User: The target is coenzyme PQQ synthesis protein D (PqqD) from Victivallis vadensis.

Target sequence: MKPKLTVMFREEPDRTGFLFDMDSGASVVLNRTGCFLWKLLEAGTPPGELPGRLAEACGGALPPSAAAETEAFLNSLRQGGWIGE

Starting minibinder: MEVELSEEDIREINRILDALMDRLMAAARKRGIFGKRRERFVRRILRRLVRRFKKNGGKMTEEELKKAMDRDIREVFKDGDGFPLEEDEDEQ

A model of the two together, with the target as the first chain:
């Protein structure tokens, strides 16, 4: 799973950000967690490692909802057309 | 989309737009544009620049895109900076 080549990412100073797809012209806002996960996807991080990487950033323990939120985020990226093949 | 840019062209336009993004955000900030209006403004300018880049077959330099961006920004503010209501009515 990796970002589509036509997708541009920009992070704001408050650690939120947005995606822009040059092919579709679509855009979406990402919250702080979304930006963190997106940057890991850009770096080639396997999706299975994302919950662990998020836990490390949050001090080592995540509530069970964090794993579900990670999966929901990844699904929303797929449904929105932000993910390449 | 009928015309497809090469991977190299895509990476180049991404680099150029990223380099110009601070200038685009500064233009919005200077004019008091933020929130949802800023998102629309940014998207509109980015769409125009990508269209220009594709129309030129990926052969535009950073300086050429910068000049085009500055022109597009002036055009947007000239036409509707103080009167966004006209655009809303067109969508309704």
């Amino acid at each position: 799973m990796k970002p589509k080549l036509t997708v541009m990412f920009r992070e704001e100073p408050d650690r939120t950000g947005f995606l822009f797809d040059m092919d579709s012209g679509a855009s979406v806002v990402l919250n702080r967690t979304g930006c963190f996960l997106w940057k890991l996807l850009e770096a080639g991080t396997p999706p299975g490692e994302l919950p662990g990487r998020l836990a490390e950033a949050c001090g080592g323990a995540l509530p069970p909802s964090a794993a579900a939120e990670t999966e929901a985020f990844l699904n929303s990226l797929r449904q929105g057309g932000w993910i390449g093949e | 989309m009928e015309v497809e840019l090469s991977e190299e062209d895509i990476r180049e336009i991404n680099r150029i737009l990223d380099a110009l993004m601070d200038r685009l955000m500064a233009a919005a900030r200077k004019r008091g544009i933020f929130g949802k209006r800023r998102e629309r403004f940014v998207r509109r300018i980015l769409r125009r620049l990508v269209r220009r880049f594709k129309k030129n077959g990926g052969k535009m330099t950073e300086e050429e895109l910068k000049k085009a961006m500055d022109r597009d920004i002036r055009e947007v503010f000239k036409d509707g900076d103080g009167f966004p209501l006209e655009e809303d009515e067109d969508e309704q």

Model: Nothing here is measured; all structures and effects on binding are computed predictions.

User: What comes of leucine in place of the binder's Ile13 and tyrosine in place of Phe53?

Model: This variant ranks better and becomes the baseline. Leu13, in helix 1, rests against target Met22 as isoleucine does, while position 53 makes no lasting target contact. Binder Arg11 gains contact with target Leu5, and binder Lys54 loses a hydrogen bond. The contacts don't clearly explain the gain.

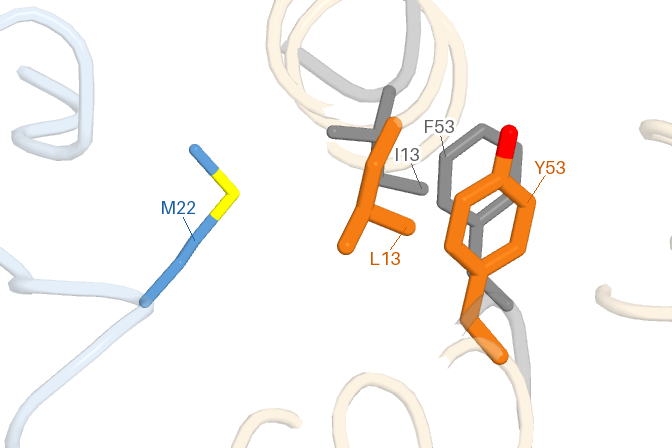
Leucine in place of Ile13 and tyrosine in place of Phe53, with old side chains gray, new ones orange and target Met22 blue. Here and below, any dashes link polar atoms that lie close in one sampled model; some don't hold up in repeat predictions, and the text doesn't count them.

User: And methionine in place of binder Leu5, leucine in place of Arg11 and glutamate in place of Asp18?

Model: It ranks better, so all three carry forward. Met5, in a loop, now reaches target Met22, Leu11 keeps the contact with target Leu5, and Glu18 trades a salt bridge with target Arg10 for packing against target Met8. Extra nonpolar contact may help, though no mutation is isolated.

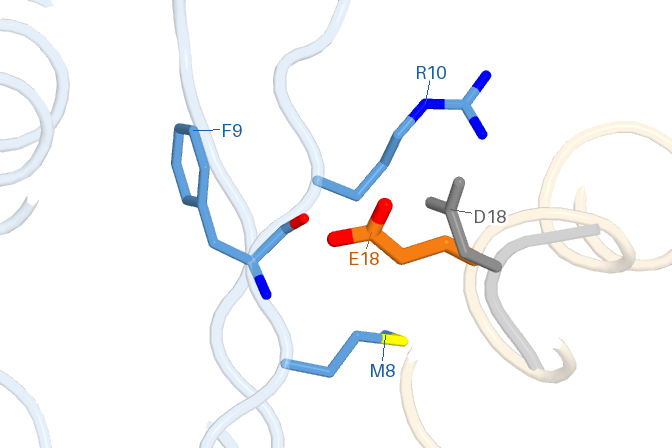
Glutamate in place of Asp18, with target Met8, Phe9 and Arg10.

User: What about valine in place of Asn14 and alanine in place of Arg47?

Model: That ranks far worse, with no reliable placement on the target. In the baseline, Asn14 and Arg47 hydrogen-bond to the backbone of target Val7 and Gly25, respectively. Neither new side chain can do so, which may contribute.

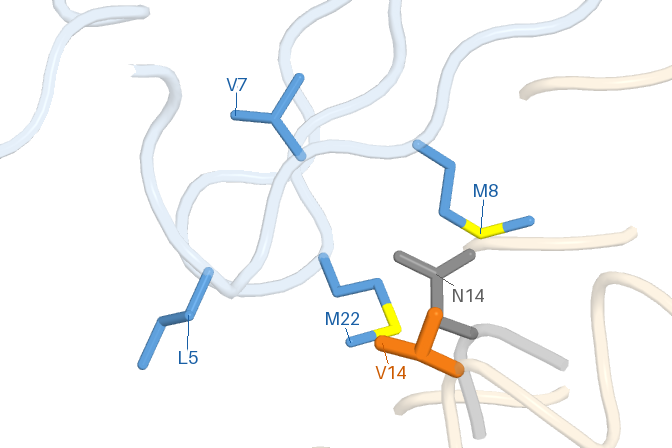
Valine in place of Asn14, with target Val7, Met8 and Met22.

User: Glutamine in place of Glu18, with glutamate in place of Met25?

Model: The ranking is about level, so the baseline stays. Gln18 adds a hydrogen bond to target Phe9's backbone. Where Met25 only grazes target Glu12, Glu25 forms a salt bridge with target Arg10 but sits near Glu12's like charge, so the effects may cancel.

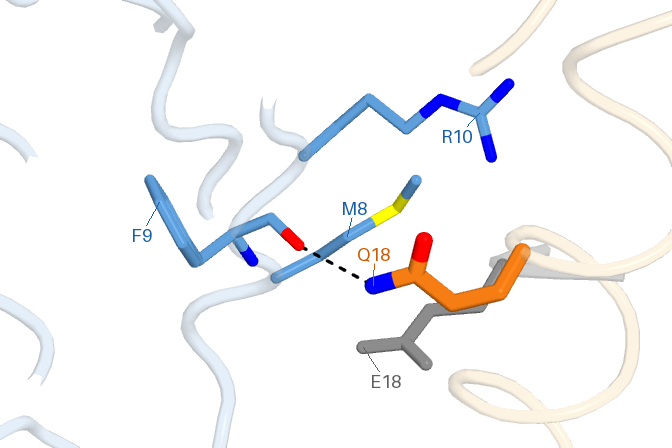
Glutamine in place of Glu18, with target Met8, Phe9 and Arg10.

User: How about aspartate in place of Glu7, tyrosine in place of Glu39 and leucine in place of Arg47?

Model: This combination ranks far worse. Asp7 still meets target Leu5. In helix 2, Tyr39 and Leu47 pack against the target but give up hydrogen bonds to its Ser27 and Gly25. Binder Arg43 also shifts its bond from Ser27 to Gly25, so leaving Ser27 unpartnered may be costly.

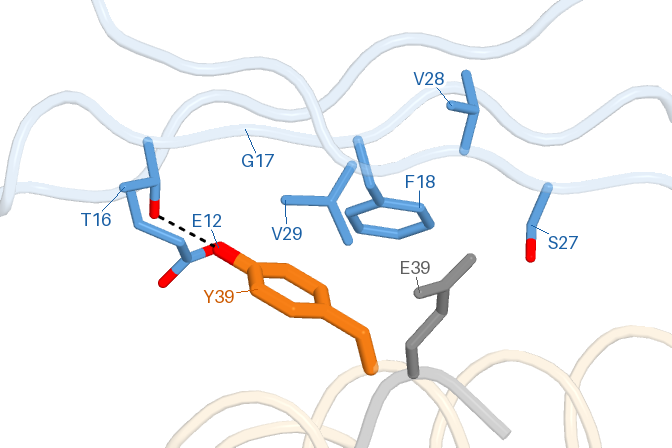
Tyrosine in place of Glu39, with target Phe18, Ser27 and Val29.

User: Leucine in place of Glu7 and lysine in place of Leu17?

Model: The pair ranks far worse, and its bound position is uncertain. In the baseline, Glu7 touches target Leu5 and Leu17 touches target Met22. Lysine's charge plausibly suits that greasy patch poorly, but either mutation could be responsible.

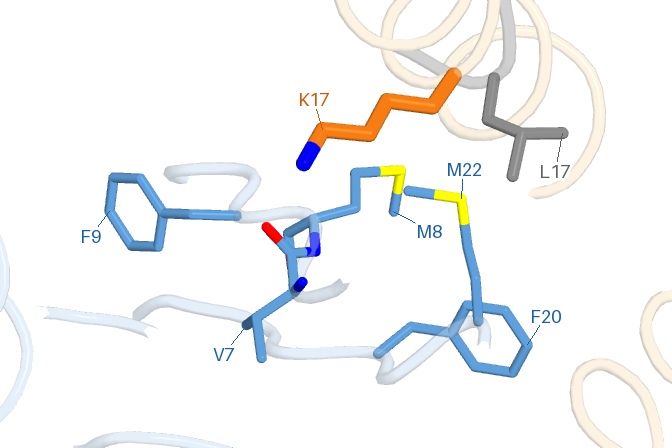
Lysine in place of Leu17, overlaid on the baseline's pose, with target Met8, Phe20 and Met22.

User: What of alanine in place of Met25, isoleucine in place of Arg43 and valine in place of Leu46?

Model: It ranks far worse. Ile43 cannot keep arginine's hydrogen bond to target Ser27, and the shorter Val46 holds target Phe20 but loses target Phe18. Position 25 is marginal either way, making the helix 2 mutations likelier causes.

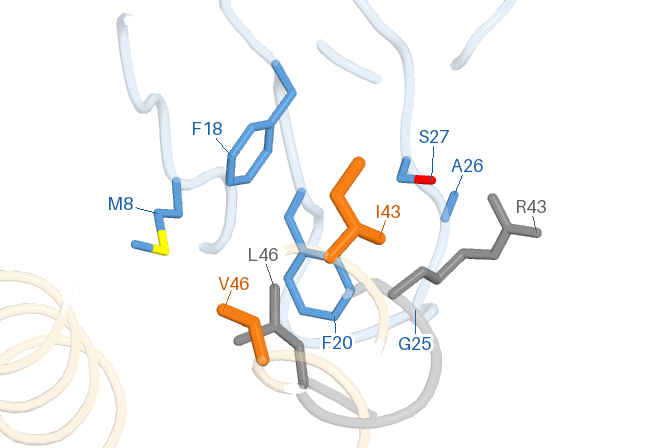
Isoleucine in place of Arg43 and valine in place of Leu46, with target Phe18, Phe20 and Ser27.

User: And glutamine in place of Glu18, lysine in place of Gly32 and glutamate in place of Arg38?

Model: This ranks about the same and is not kept. Gln18 again bonds to target Phe9's backbone, while Glu38 forfeits arginine's salt bridge to target Glu12, perhaps offsetting it. Loop position 32 stays off the interface.

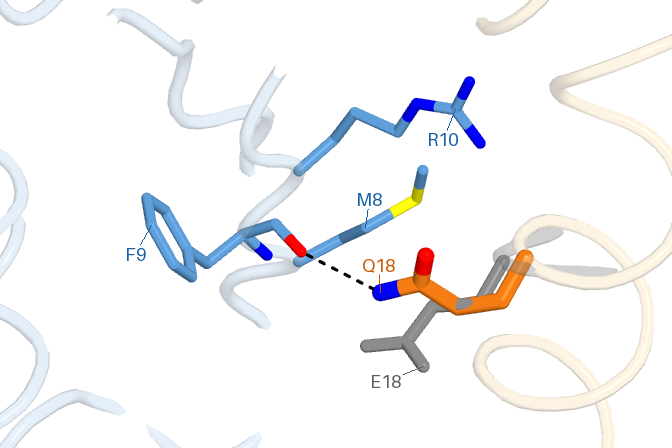
Glutamine in place of Glu18, beside target Met8, Phe9 and Arg10.

User: Glutamine in place of both Leu46 and Arg47?

Model: The variant ranks far worse, and no dependable complex emerges. In the baseline, Leu46 covers target Phe18 and Phe20, and Arg47 lies against target Phe20 and Gly25. Polar amides probably cover those rings less well.

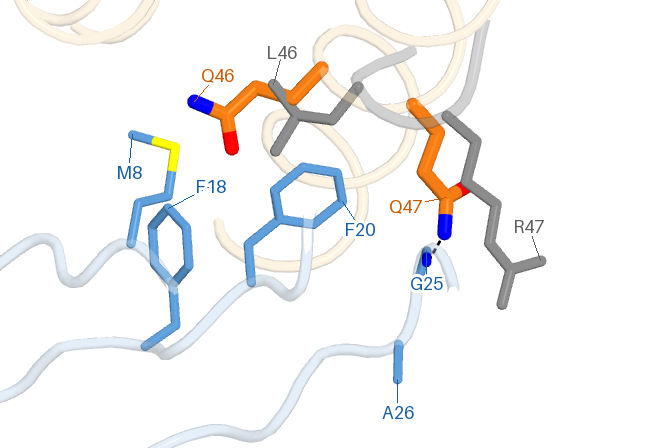
Glutamine in place of Leu46 and Arg47, with target Phe18, Phe20 and Gly25.

User: What about glutamine in place of Glu18, leucine in place of Val42 and alanine in place of Glu63?

Model: Together they rank better, giving a new baseline. Gln18 keeps its contact with target Met8 and adds backbone hydrogen bonds with target Phe9 and Arg10. Leu42, like valine, meets target Phe18, while position 63 in helix 3 makes no steady contact. Since the earlier Gln18 variants only tie, the longer leucine may contribute, though it isn't tested alone.

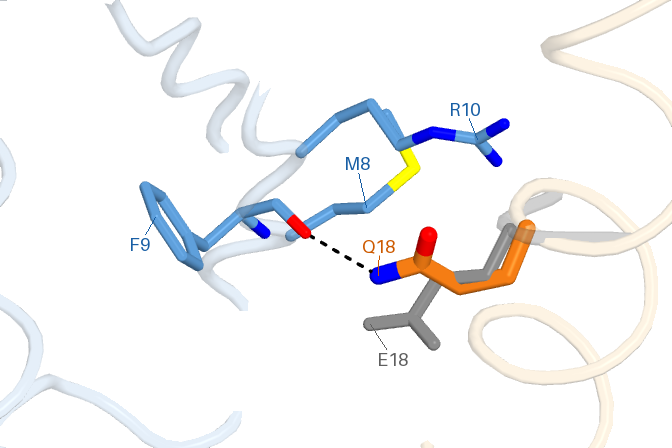
Glutamine in place of Glu18, near target Met8, Phe9 and Arg10.

User: Arginine in place of Lys54, aspartate in place of Glu64 and alanine in place of Asp72?

Model: The rank hardly moves, and the baseline stands. Lys54 only brushes target Met22, whereas Arg54 forms a salt bridge with target Asp23, without evident benefit. The other two positions, in helix 3, are outside the interface.

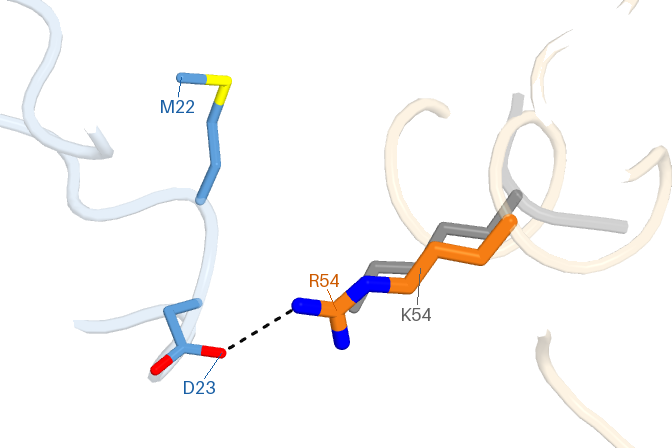
Arginine in place of Lys54, with target Met22 and Asp23.

User: Alanine in place of Gln18 and aspartate in place of Met21?

Model: These rank far worse. Ala18 loses glutamine's hydrogen bonds and packing. Met21 spans target Met8, Arg10 and Phe18, but the short, charged Asp21 reaches only Arg10, probably leaving nonpolar surface uncovered.

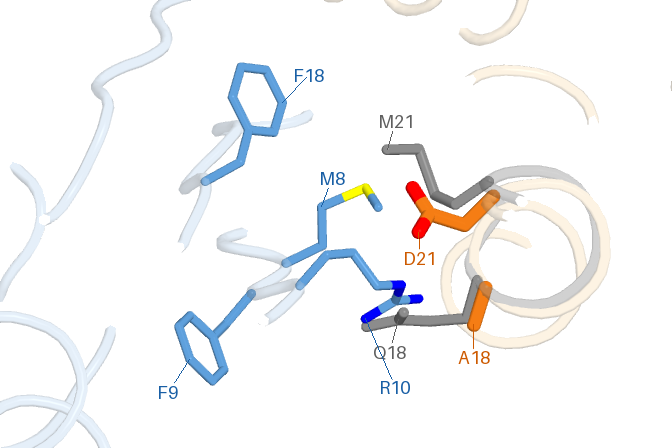
Aspartate in place of Met21 and alanine in place of Gln18, with target Met8, Arg10 and Phe18.

User: How about phenylalanine in place of Leu13, lysine in place of Glu39 and histidine in place of Leu42?

Model: It ranks far worse. Phe13 still meets target Met22, but the more polar His42 scarcely reaches target Phe18, and binder positions 39 and 43 both lose their hydrogen bonds to target Ser27. Either loss could matter.

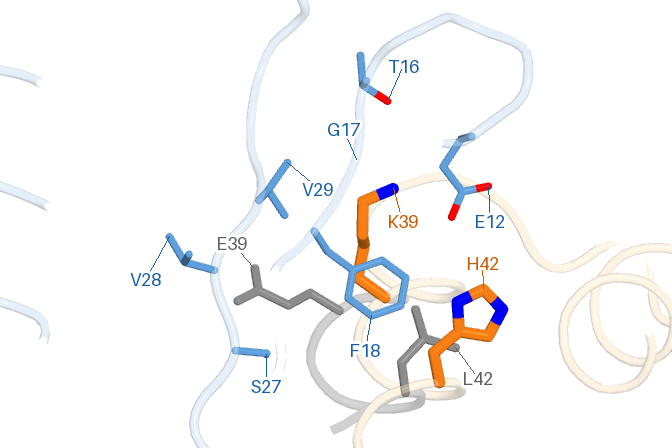
Lysine in place of Glu39 and histidine in place of Leu42, with target Phe18, Ser27 and Val29.

User: Arginine in place of Leu11, lysine in place of Arg47 and alanine in place of Asp81?

Model: This roughly ties with the baseline, which stays. Arg11 still touches target Leu5, and loop position 81 has no target partner. Lys47 keeps the packing against target Phe20 and Gly25 without arginine's backbone hydrogen bond, suggesting that bond is dispensable.

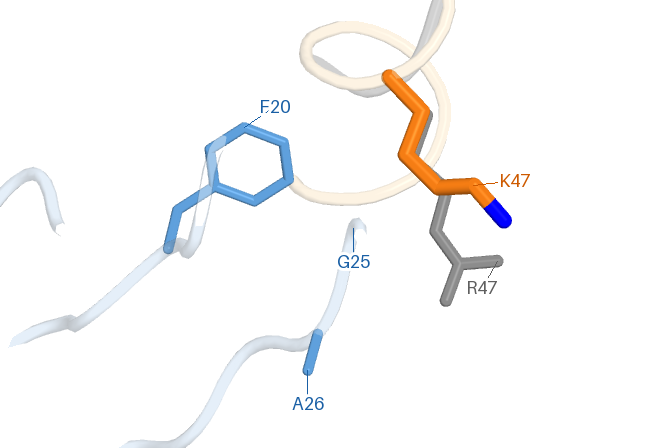
Lysine in place of Arg47, with target Phe20, Gly25 and Ala26.

User: And arginine in place of Leu11 with glutamate in place of Met25?

Model: The rank is essentially unchanged, so neither is kept. Position 11 retains target Leu5. Glu25 replaces methionine's packing against target Glu12 with a salt bridge to target Arg10, possibly offset by repulsion from Glu12.

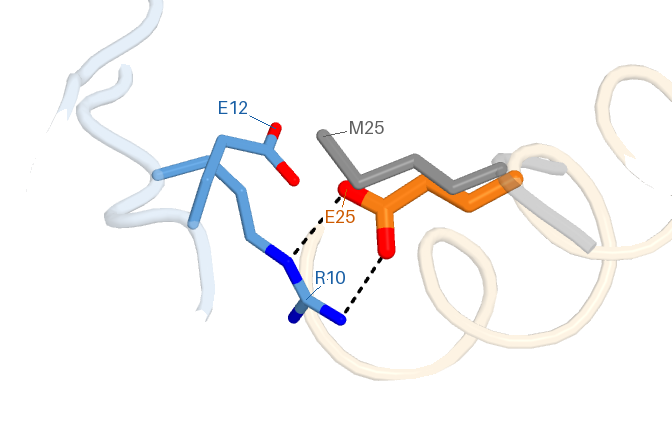
Glutamate in place of Met25, with target Arg10 and Glu12.

User: Alanine in place of Asp81 and aspartate in place of Glu87?

Model: It ranks about the same, leaving the baseline as is. Neither loop position has a steady target contact before or after.

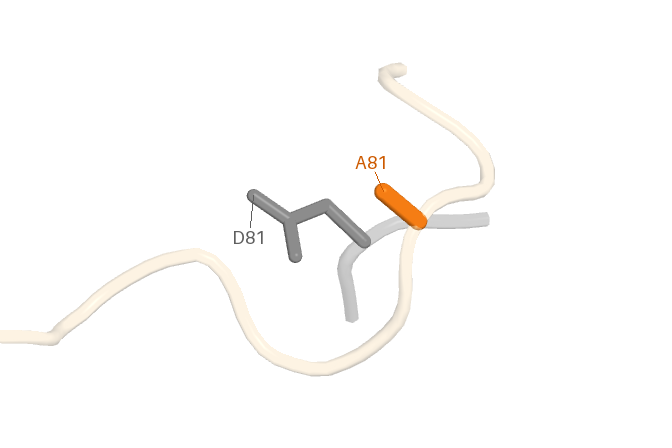
Alanine in place of Asp81, with no target residue near enough to draw.

User: What of asparagine in place of Asp22, isoleucine in place of Glu39 and aspartate in place of Val50?

Model: That ranks far worse and cannot be placed reliably. The baseline has a salt bridge from Asp22 to target Arg10, a hydrogen bond from Glu39 to target Ser27, and Val50 against target Phe20 and Met22. Each mutation removes the matching chemistry, so any could contribute.

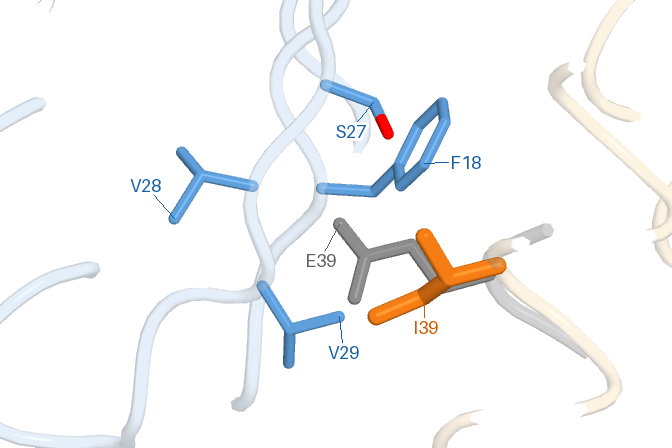
Isoleucine in place of Glu39, overlaid on the baseline's pose, with target Ser27, Val28 and Val29.

User: Valine in place of Glu39, methionine in place of Arg43 and valine in place of Leu46?

Model: The trio ranks far worse. Val39 and Met43 lose both original hydrogen bonds to target Ser27, and Val46 no longer reaches target Phe18. Met43's contacts with target Phe18 and Phe20, and a new bond from binder Arg47 to Ser27, apparently don't compensate.

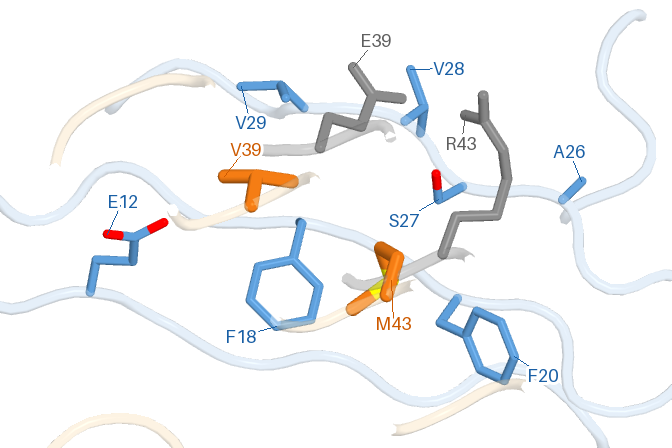
Methionine in place of Arg43 and valine in place of Glu39, with target Phe18, Phe20 and Ser27.

User: And proline in place of Leu13, alanine in place of Glu39 and aspartate in place of Val50?

Model: It ranks far worse, with no trustworthy bound structure. Proline may distort helix 1 where Leu13 meets target Met22, Ala39's side chain cannot bond to target Ser27, and Asp50 would put charge where valine covers target Phe20 and Met22.

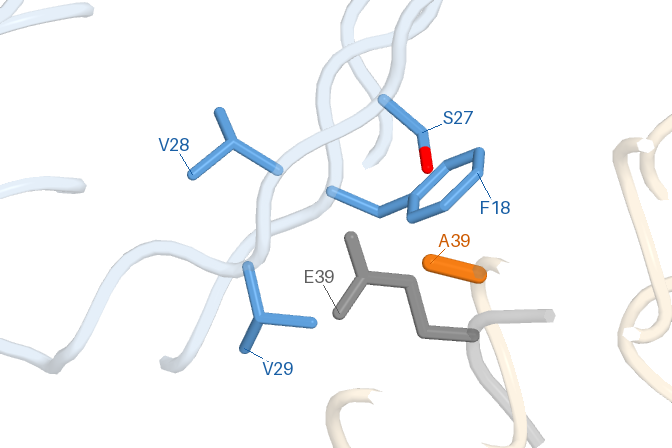
Alanine in place of Glu39, overlaid on the baseline's pose, with target Ser27, Val28 and Val29.

User: Which design comes out best?

Model: The baseline carrying Met5, Leu11, Leu13, Gln18, Leu42, Tyr53 and Ala63, which ranks far better than the start.

Its sequence: MEVEMSEEDILELNRILQALMDRLMAAARKRGIFGKRRERFLRRILRRLVRRYKKNGGKMTEAELKKAMDRDIREVFKDGDGFPLEEDEDEQ

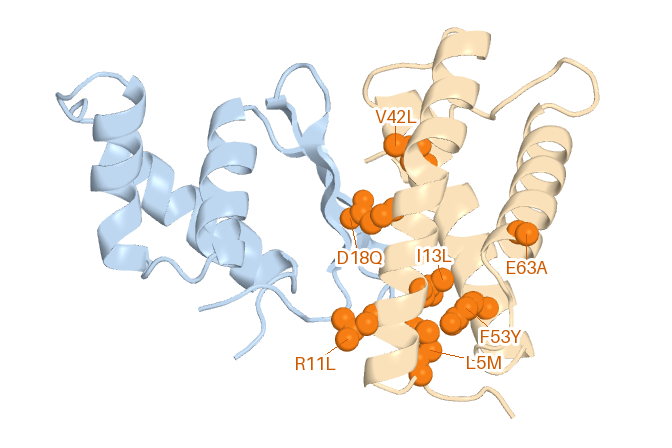
The whole final complex, with the target pale blue, the binder pale orange and side chains that differ from the start as orange spheres.

User: What does this target want from a binder?

Model: The predictions favor two helices covering the target's Leu5, Met8, Phe18, Phe20 and Met22, with nonpolar side chains at binder positions 10, 13, 17, 21, 42, 46 and 50. Around that core they favor binder Asn14 beside target Met8 and Met22, Gln18 bonding along the target's strand at Phe9, and Glu39 and Arg43 bonding to target Ser27. Binder position 47 appears to suit a long, positive side chain, either arginine or lysine. Binder Asp22 and Arg38 pair with target Arg10 and Glu12, though added salt bridges bring no clear gain.

Binder positions 11 and 25 seem tolerant. Because the mutations come in groups, individual roles remain inferences, but the predictions argue against charged or polar residues in the nonpolar core, a shorter side chain at 46, proline in helix 1, and losing the hydrogen bonds to target Ser27.